# Editing a nanobody against a Microgenomates plasmid stabilization protein

The target was a plasmid stabilization protein from the Microgenomates group.

Target sequence: MYEVKFTPKGKRDLKKLSKDIRSRVVKKLEFYSKEPDPLEFSKPLVDLPPATHRFKVGSYRIAFYIEEKIIFIVRIRHRKDIYR

Starting nanobody, numbered sequentially along the chain: QVQLVESGGGSVQAGGSLRLSCAASGYTSSVNAYGWFRQAPGKEREGVAALDLLIDMAYYADSVKGRFTVSLDNAKNTVYLQMNSLKPEDTALYYCAASSRIGTDLLNPKNYQYWGQGTQVTVSA

Computed backbone of the complex, before any changes:
């Protein structure tokens, strides 16, 4: 089981989401955190360090990295805004 | 590494009100939920109210719904439990708890990693 932590930017991004989308994101993150290998649900990401991977929830991308069984959420962005 | 200190317990007659406070310190930025729990003598600890900080929702046990309100003062890192229309059945040791987990059953004490010492609430008939 993985813990989920948000960087300051990641938490700000989460709070900007509508309550409906925020709830969907939190539910998906809970699901991934209970999986043996959360990376199986992700794709690599190279242009937003320190994130190494991203999850997809609807039109949103959740950029993260993993360290010592902790999923660190770096950014949560609409796919049109991922580079900002 | 979250410390929790409750205060505001005491004795009150049935129908009265009390407000419990829980001062949180340490790595409070890692906290995803706060909860209030209570335990009467000879009974198991039960969830009373909880505040989900990720989706900004409050949850209540059926026995206290409409009478109790949980809230957070972010500036003071202090969680409150406003208890109105108190009944003798509300008599218990009340605990504040904090969770760094991401989950949905916030009235379950197993989901909380940090606990206060408890504050006694006594409601006389």
């Amino acid at each position: 089981m993985y813990e989920v932590k948000f960087t300051p930017k990641g938490k700000r991004d989460l709070k900007k989401l509508s309550k409906d989308i925020r709830s969907r994101v939190v539910k998906k993150l809970e699901f991934y955190s209970k999986e043996p290998d959360p990376l199986e649900f992700s794709k690599p990401l190279v242009d937003l360090p320190p994130a190494t991977h991203r999850f997809k929830v609807g039109s949103y991308r959740i950029a993260f990295y993993i360290e010592e069984k902790i999923i660190f959420i770096v950014r949560i962005r609409h796919r049109k805004d991922i580079y900002r | 590494q979250v410390q929790l200190v409750e205060s505001g317990g005491g004795s009150v007659q049935a129908g009265g009100s009390l407000r419990l406070s829980c001062a949180a310190s340490g790595y409070t930025s890692s906290v995803n939920a706060y909860g209030w729990f209570r335990q009467a003598p000879g009974k198991e600890r039960e969830g009373v109210a909880a505040l989900d900080l990720l989706i900004d929702m409050a949850y209540y046990a059926d026995s206290v719904k409409g009478r109790f309100t949980v809230s957070l003062d972010n500036a003071k890192n202090t969680v409150y439990l406003q208890m109105n229309s108190l009944k003798p059945e509300d008599t218990a040791l009340y605990y504040c708890a904090a969770s760094s987990r991401i989950g949905t059953d916030l009235l379950n004490p197993k989901n909380y990693q940090y606990w206060g010492q408890g504050t006694q609430v006594t409601v006389s008939a």

All structures here were computed rather than measured, so read every binding effect as a prediction.

## V31A and D56N

The starting design was the first reference. Its V31, in CDR1, grazed target K11, while D56, in CDR2, formed salt bridges with target K15 and R22. Incorporating V31A and D56N was predicted to leave affinity about the same, and the reference stayed. The mutant could not be placed reliably on the target, so why losing the charge was tolerated remained unclear.

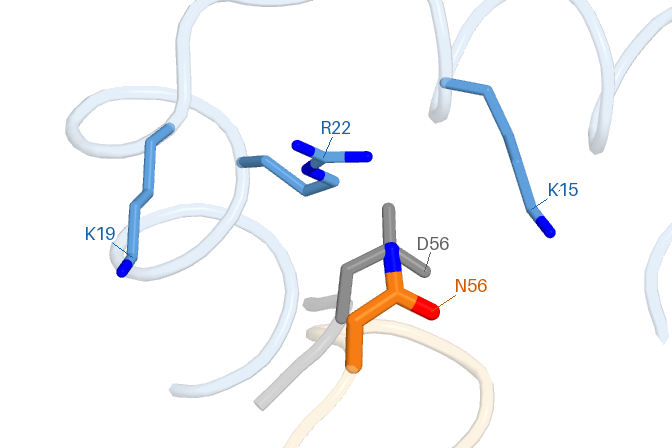
D56N near target K15, K19 and R22, with the old side chain gray, the new one orange and target residues blue. Throughout, dashed lines are the polar contacts of just the one model drawn; the text counts only contacts that most of the models share.

## L54F

Binder L54, in CDR2, nestled against the target's hydrophobic F6, L14 and V26. Modeling suggested that, with L54F, the binder lost affinity, and the edit was dropped. No dependable pose emerged, but a rigid ring may fit this patch less well than leucine.

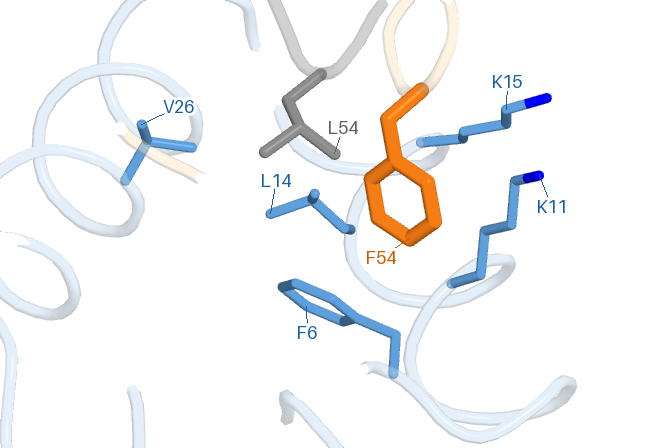
L54F near target F6, L14 and V26.

## I102H

In CDR3, I102 lay against target V4, V26, L29 and E30. The I102H mutant's predicted interaction lost strength against the reference, so isoleucine stayed. The pose was uncertain, though a polar ring plausibly suits these mostly nonpolar neighbors poorly.

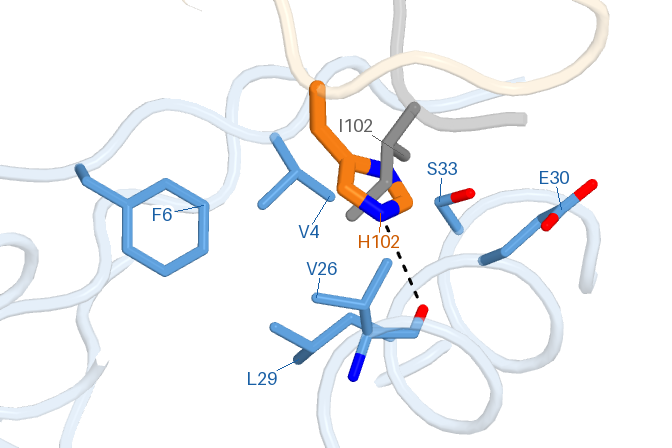
I102H near target V4, V26, L29 and E30.

## I102V and T104S

This mutant shortened both I102 and nearby binder T104, which only brushed target E30. Versus the reference, it was predicted to be the stronger binder, and it became the new reference.

V102 kept target V4, V26 and E30 as neighbors but lost L29, while S104 made a backbone hydrogen bond with target E30. Smaller side chains may have let the loop settle better, although neither edit was tested alone.

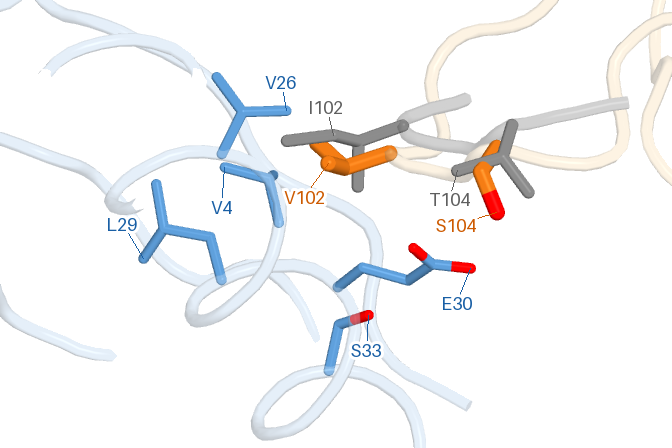
I102V and T104S near target V4, V26, L29 and E30.

## D56G

D56G removed the binder side chain that paired with target K15 and R22. As a variant of the reference, it was a weaker binder in the modeling and was set aside. Its placement was unresolved. Since neutral asparagine had been tolerated alongside V31A, the cost may reflect glycine's flexibility or missing side chain more than lost charge.

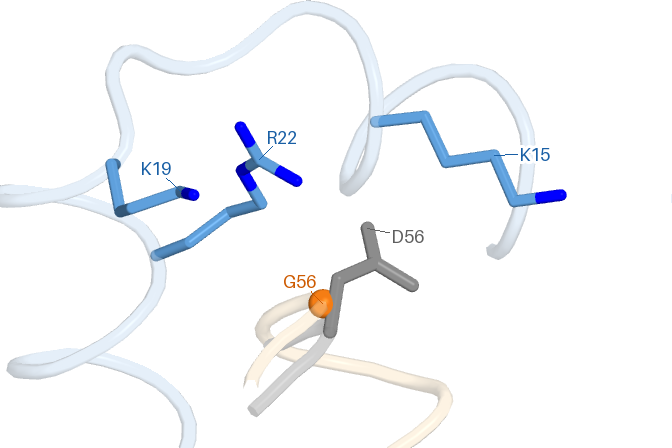
D56G near target K15, K19 and R22.

## S30E, D52H and M57S

In CDR1, S30 rested on target K5. In CDR2, D52 had no consistent partner, and M57 leaned on target K19. With S30E, D52H and M57S, the complex was expected to be far more stable, and this mutant became the reference.

Binder E30 formed a salt bridge with target K5, H52 met target V26, and S57 only skimmed target K19. Binder L54 and I55 gained backbone hydrogen bonds with target R22, and I55 reached target S23. Meanwhile, binder N32, S100 and R101 let go of target V4, E3 and M1, respectively. The new charge pairing and a better-seated CDR2 probably outweighed those losses, but no single edit could be credited.

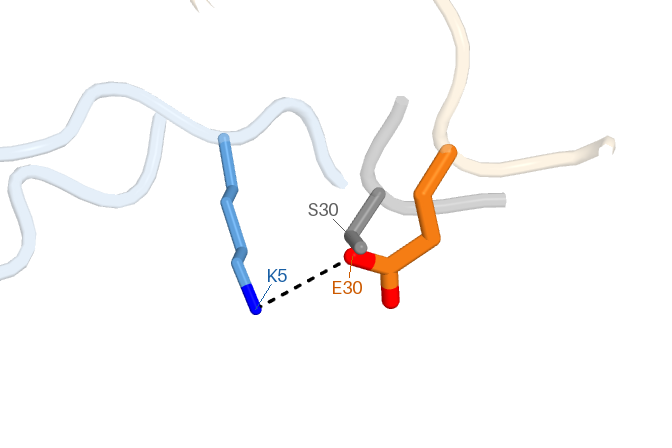
S30E beside target K5.

## S57Y and S104V

Binder S57 sat at the edge of target K19, and S104 now hydrogen-bonded with target E30 through both backbone and side chain. Incorporating S57Y and S104V was predicted to reduce affinity sharply, and neither was kept.

Y57 found no steady partner, and V104 traded the hydrogen bonds for contact with target K27. Binder V102 picked up target L29 and E30, but H52 and L54 lost target V26, and I55 lost its bond with target R22. Either the missing hydroxyl at 104 or the bulk at 57 could have unsettled the interface.

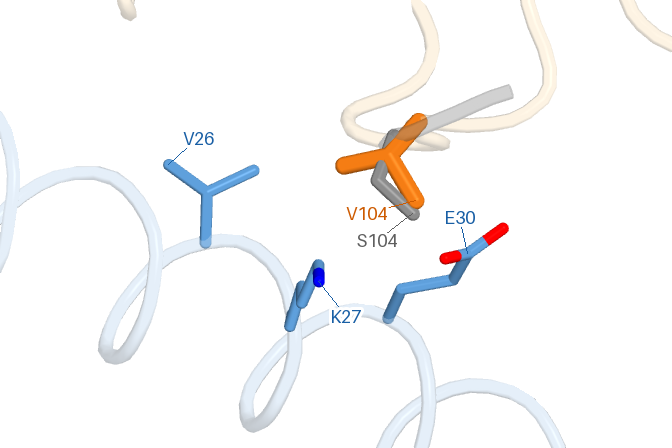
S104V near target V26, K27 and E30.

## I55V and V102Y

In CDR2, I55 touched target R22, S23 and V26 along a helix, while binder V102 rested on target V4 and V26. Modeling suggested that, with I55V and V102Y, the binder lost a great deal of affinity, so the reference held. No trustworthy pose resulted. Tyrosine may have been too large for its site, though trimming I55 could also have contributed.

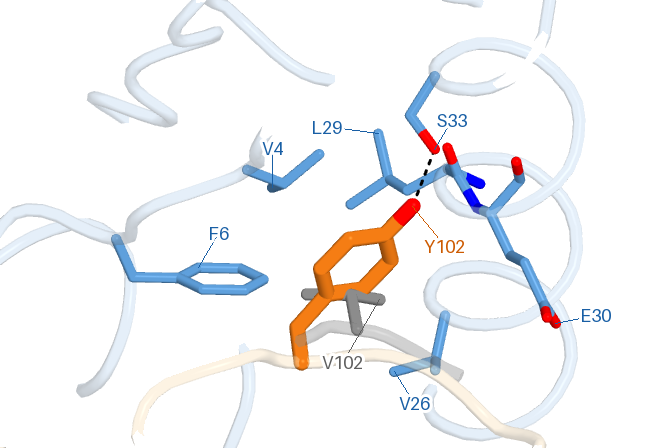
V102Y near target V4, V26 and L29.

## E30W, V102W and S104N

Binder E30 paired with target K5, V102 met target V4 and V26, and S104 bonded with the target's own E30. With E30W, V102W and S104N, the computed interaction lost much of the reference's strength, and the mutant was discarded. Its contacts could not be assigned. Crowding at 102 was plausible, but inseparable from the changes to the polar positions.

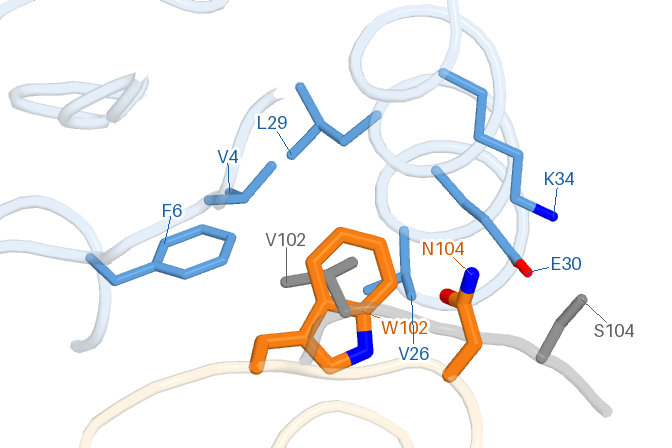
V102W and S104N near target V4, V26 and E30.

## E30P and S104A

These edits removed the binder carboxylate facing target K5 and the hydroxyl facing target E30. Versus the reference, the mutant was predicted to be the weaker binder and was not adopted.

P30 still touched target K5, without a salt bridge, and A104 kept only the backbone hydrogen bond with target E30. Either lost polar interaction could account for the decline.

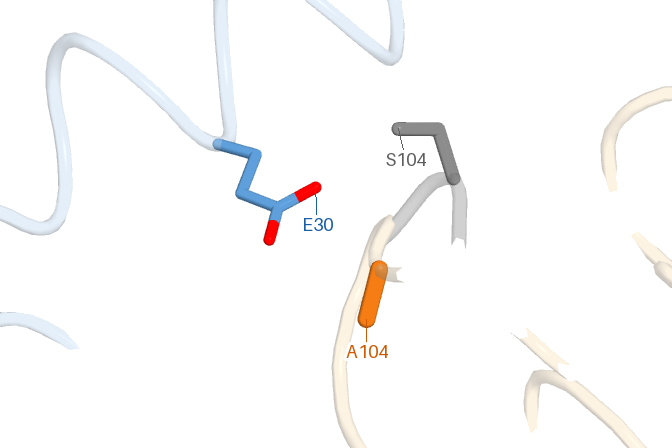
S104A beside target E30.

## H52V, V102P and G103D

Binder H52 and V102 both pressed on target V26, with V102 also on V4, while G103 in CDR3 grazed target V26 and E30. As a variant of the reference, the H52V, V102P and G103D mutant was a far weaker binder in the modeling and was dropped.

It had no reliable pose. Proline might have distorted CDR3, aspartate might have repelled target E30, or valine at 52 might have fallen short of the target.

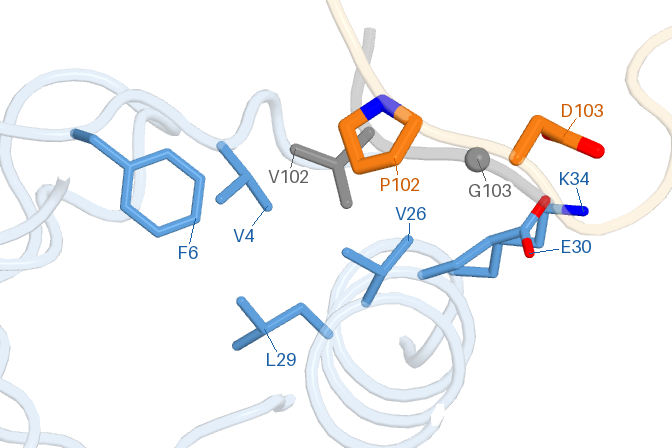
V102P and G103D, laid onto the earlier design's pose, near target V4, V26 and E30.

## G103I

This edit gave a branched side chain to binder G103, which made only glancing contact with target V26 and E30. With G103I, the complex was expected to be more stable, and the mutant became the reference.

I103 touched the same residues just as lightly, so the contacts did not explain the gain. Replacing glycine may have made the loop less floppy.

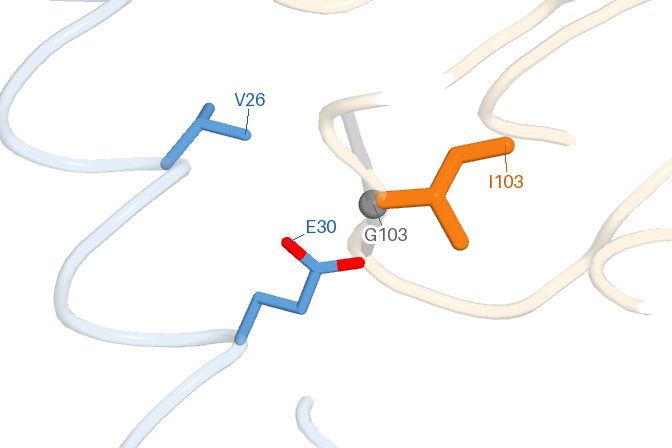
G103I near target V26 and E30.

## I103R

Binder I103, at the fringe of target V26 and E30, was next changed to arginine. Incorporating I103R was predicted to make little difference to affinity, so isoleucine stayed.

R103 lay along target E30 and K34, forming a salt bridge with the former but approaching the latter's positive charge. Attraction and repulsion may have roughly canceled.

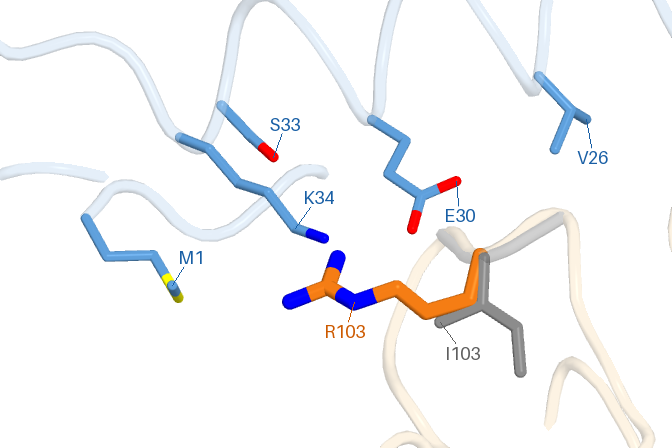
I103R near target V26, E30 and K34.

## V102K

Binder V102 sat against the target's nonpolar V4 and V26. Modeling suggested that, with V102K, the binder suffered a large loss of affinity, and valine was retained.

The pose shifted, leaving K102 against target E3. Binder S29 gained a backbone hydrogen bond with target K11, and R101 engaged target E3 and the backbone of V4. However, binder H52 and L54 lost target V26, and L54 lost its bond with target R22. The hydrophobic patch probably could not accommodate a long, charged side chain.

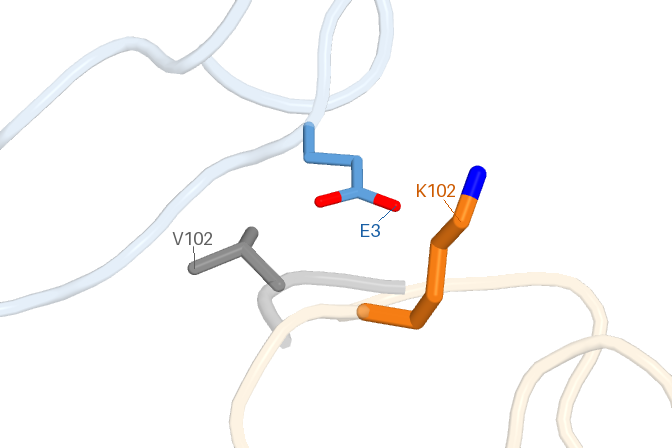
V102K beside target E3, with the old binder laid onto the new pose.

## S57T

S57T added a methyl group to a CDR2 residue that only skimmed target K19. The mutant's predicted interaction kept about the strength of the reference, which stayed in place. T57 met K19 just as lightly, suggesting room for the methyl but little for it to do.

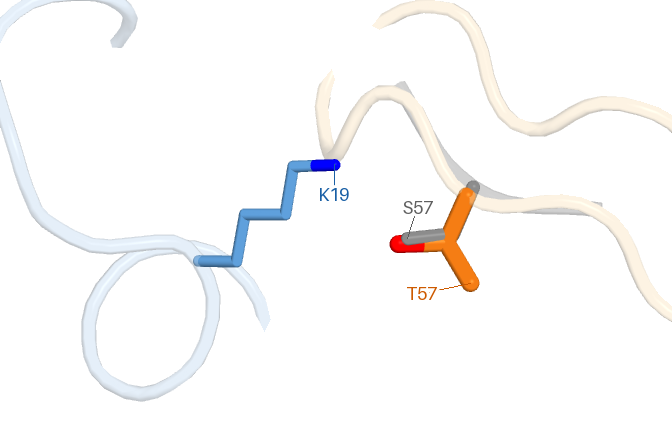
S57T beside target K19.

## L54Q and S104D

Binder L54 covered target F6, L14 and V26 and made a backbone hydrogen bond with R22, while S104 bonded with target E30. Versus the reference, the L54Q and S104D mutant was predicted to be much the weaker binder and was set aside.

No clear pose emerged. A polar amide on the hydrophobic patch and an acid facing a glutamate were both plausible causes.

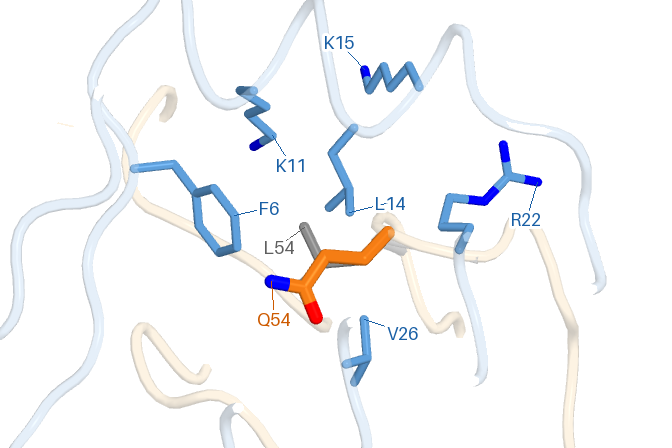
L54Q near target F6, L14, R22 and V26.

## S57P

Here proline replaced binder S57, with its faint contact to target K19. As a variant of the reference, S57P was a far weaker binder in the modeling and was not kept.

P57 rested on target K19, but binder L54 and D56 lost their backbone hydrogen bonds with target R22 and K19, respectively. Since threonine was tolerated, proline's constrained backbone probably pulled CDR2 out of position.

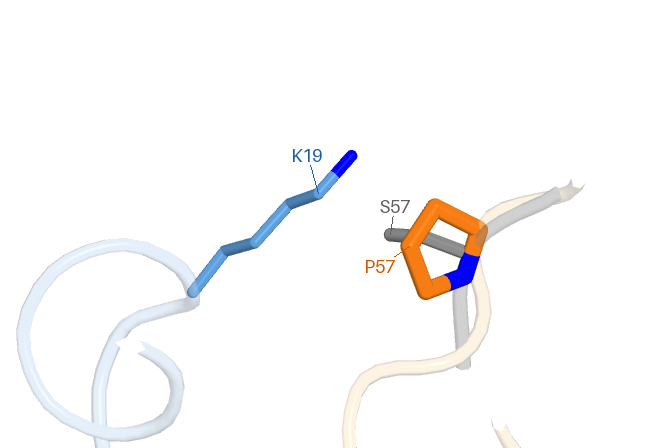
S57P beside target K19.

## What the predictions favor for this target

The best design was the reference established by G103I, carrying S30E, D52H, M57S, I102V, G103I and T104S. It had a confidently modeled interface and was predicted to bind far better than the start.

Final sequence: QVQLVESGGGSVQAGGSLRLSCAASGYTSEVNAYGWFRQAPGKEREGVAALHLLIDSAYYADSVKGRFTVSLDNAKNTVYLQMNSLKPEDTALYYCAASSRVISDLLNPKNYQYWGQGTQVTVSA

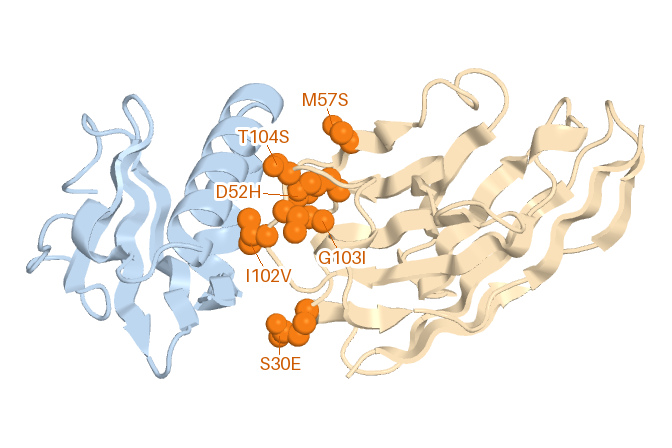
The final complex, with the target pale blue, the binder pale orange and side chains that differ from the start as orange spheres.

The predictions favored compact hydrophobic side chains around target V26: leucine at binder position 54, isoleucine at 55 and valine at 102, with H52 alongside. Polar contacts framed that core. Binder D56 paired with target K15 and R22, residues 53 to 56 made backbone hydrogen bonds with target K15, K19 and R22, and S104 offered a small hydroxyl group to target E30. Glutamate at binder position 30 belonged to a favorable combination, although its salt bridge with target K5 was not among the final model's main contacts.

There was some latitude at the edges, where serine or threonine suited binder position 57 and isoleucine or arginine suited 103. Single edits argued against phenylalanine at 54, histidine or lysine at 102, glycine at 56 or 103, and proline at 57. Large aromatics at 102 and replacements for S104 also looked unfavorable, though only in combination with other edits.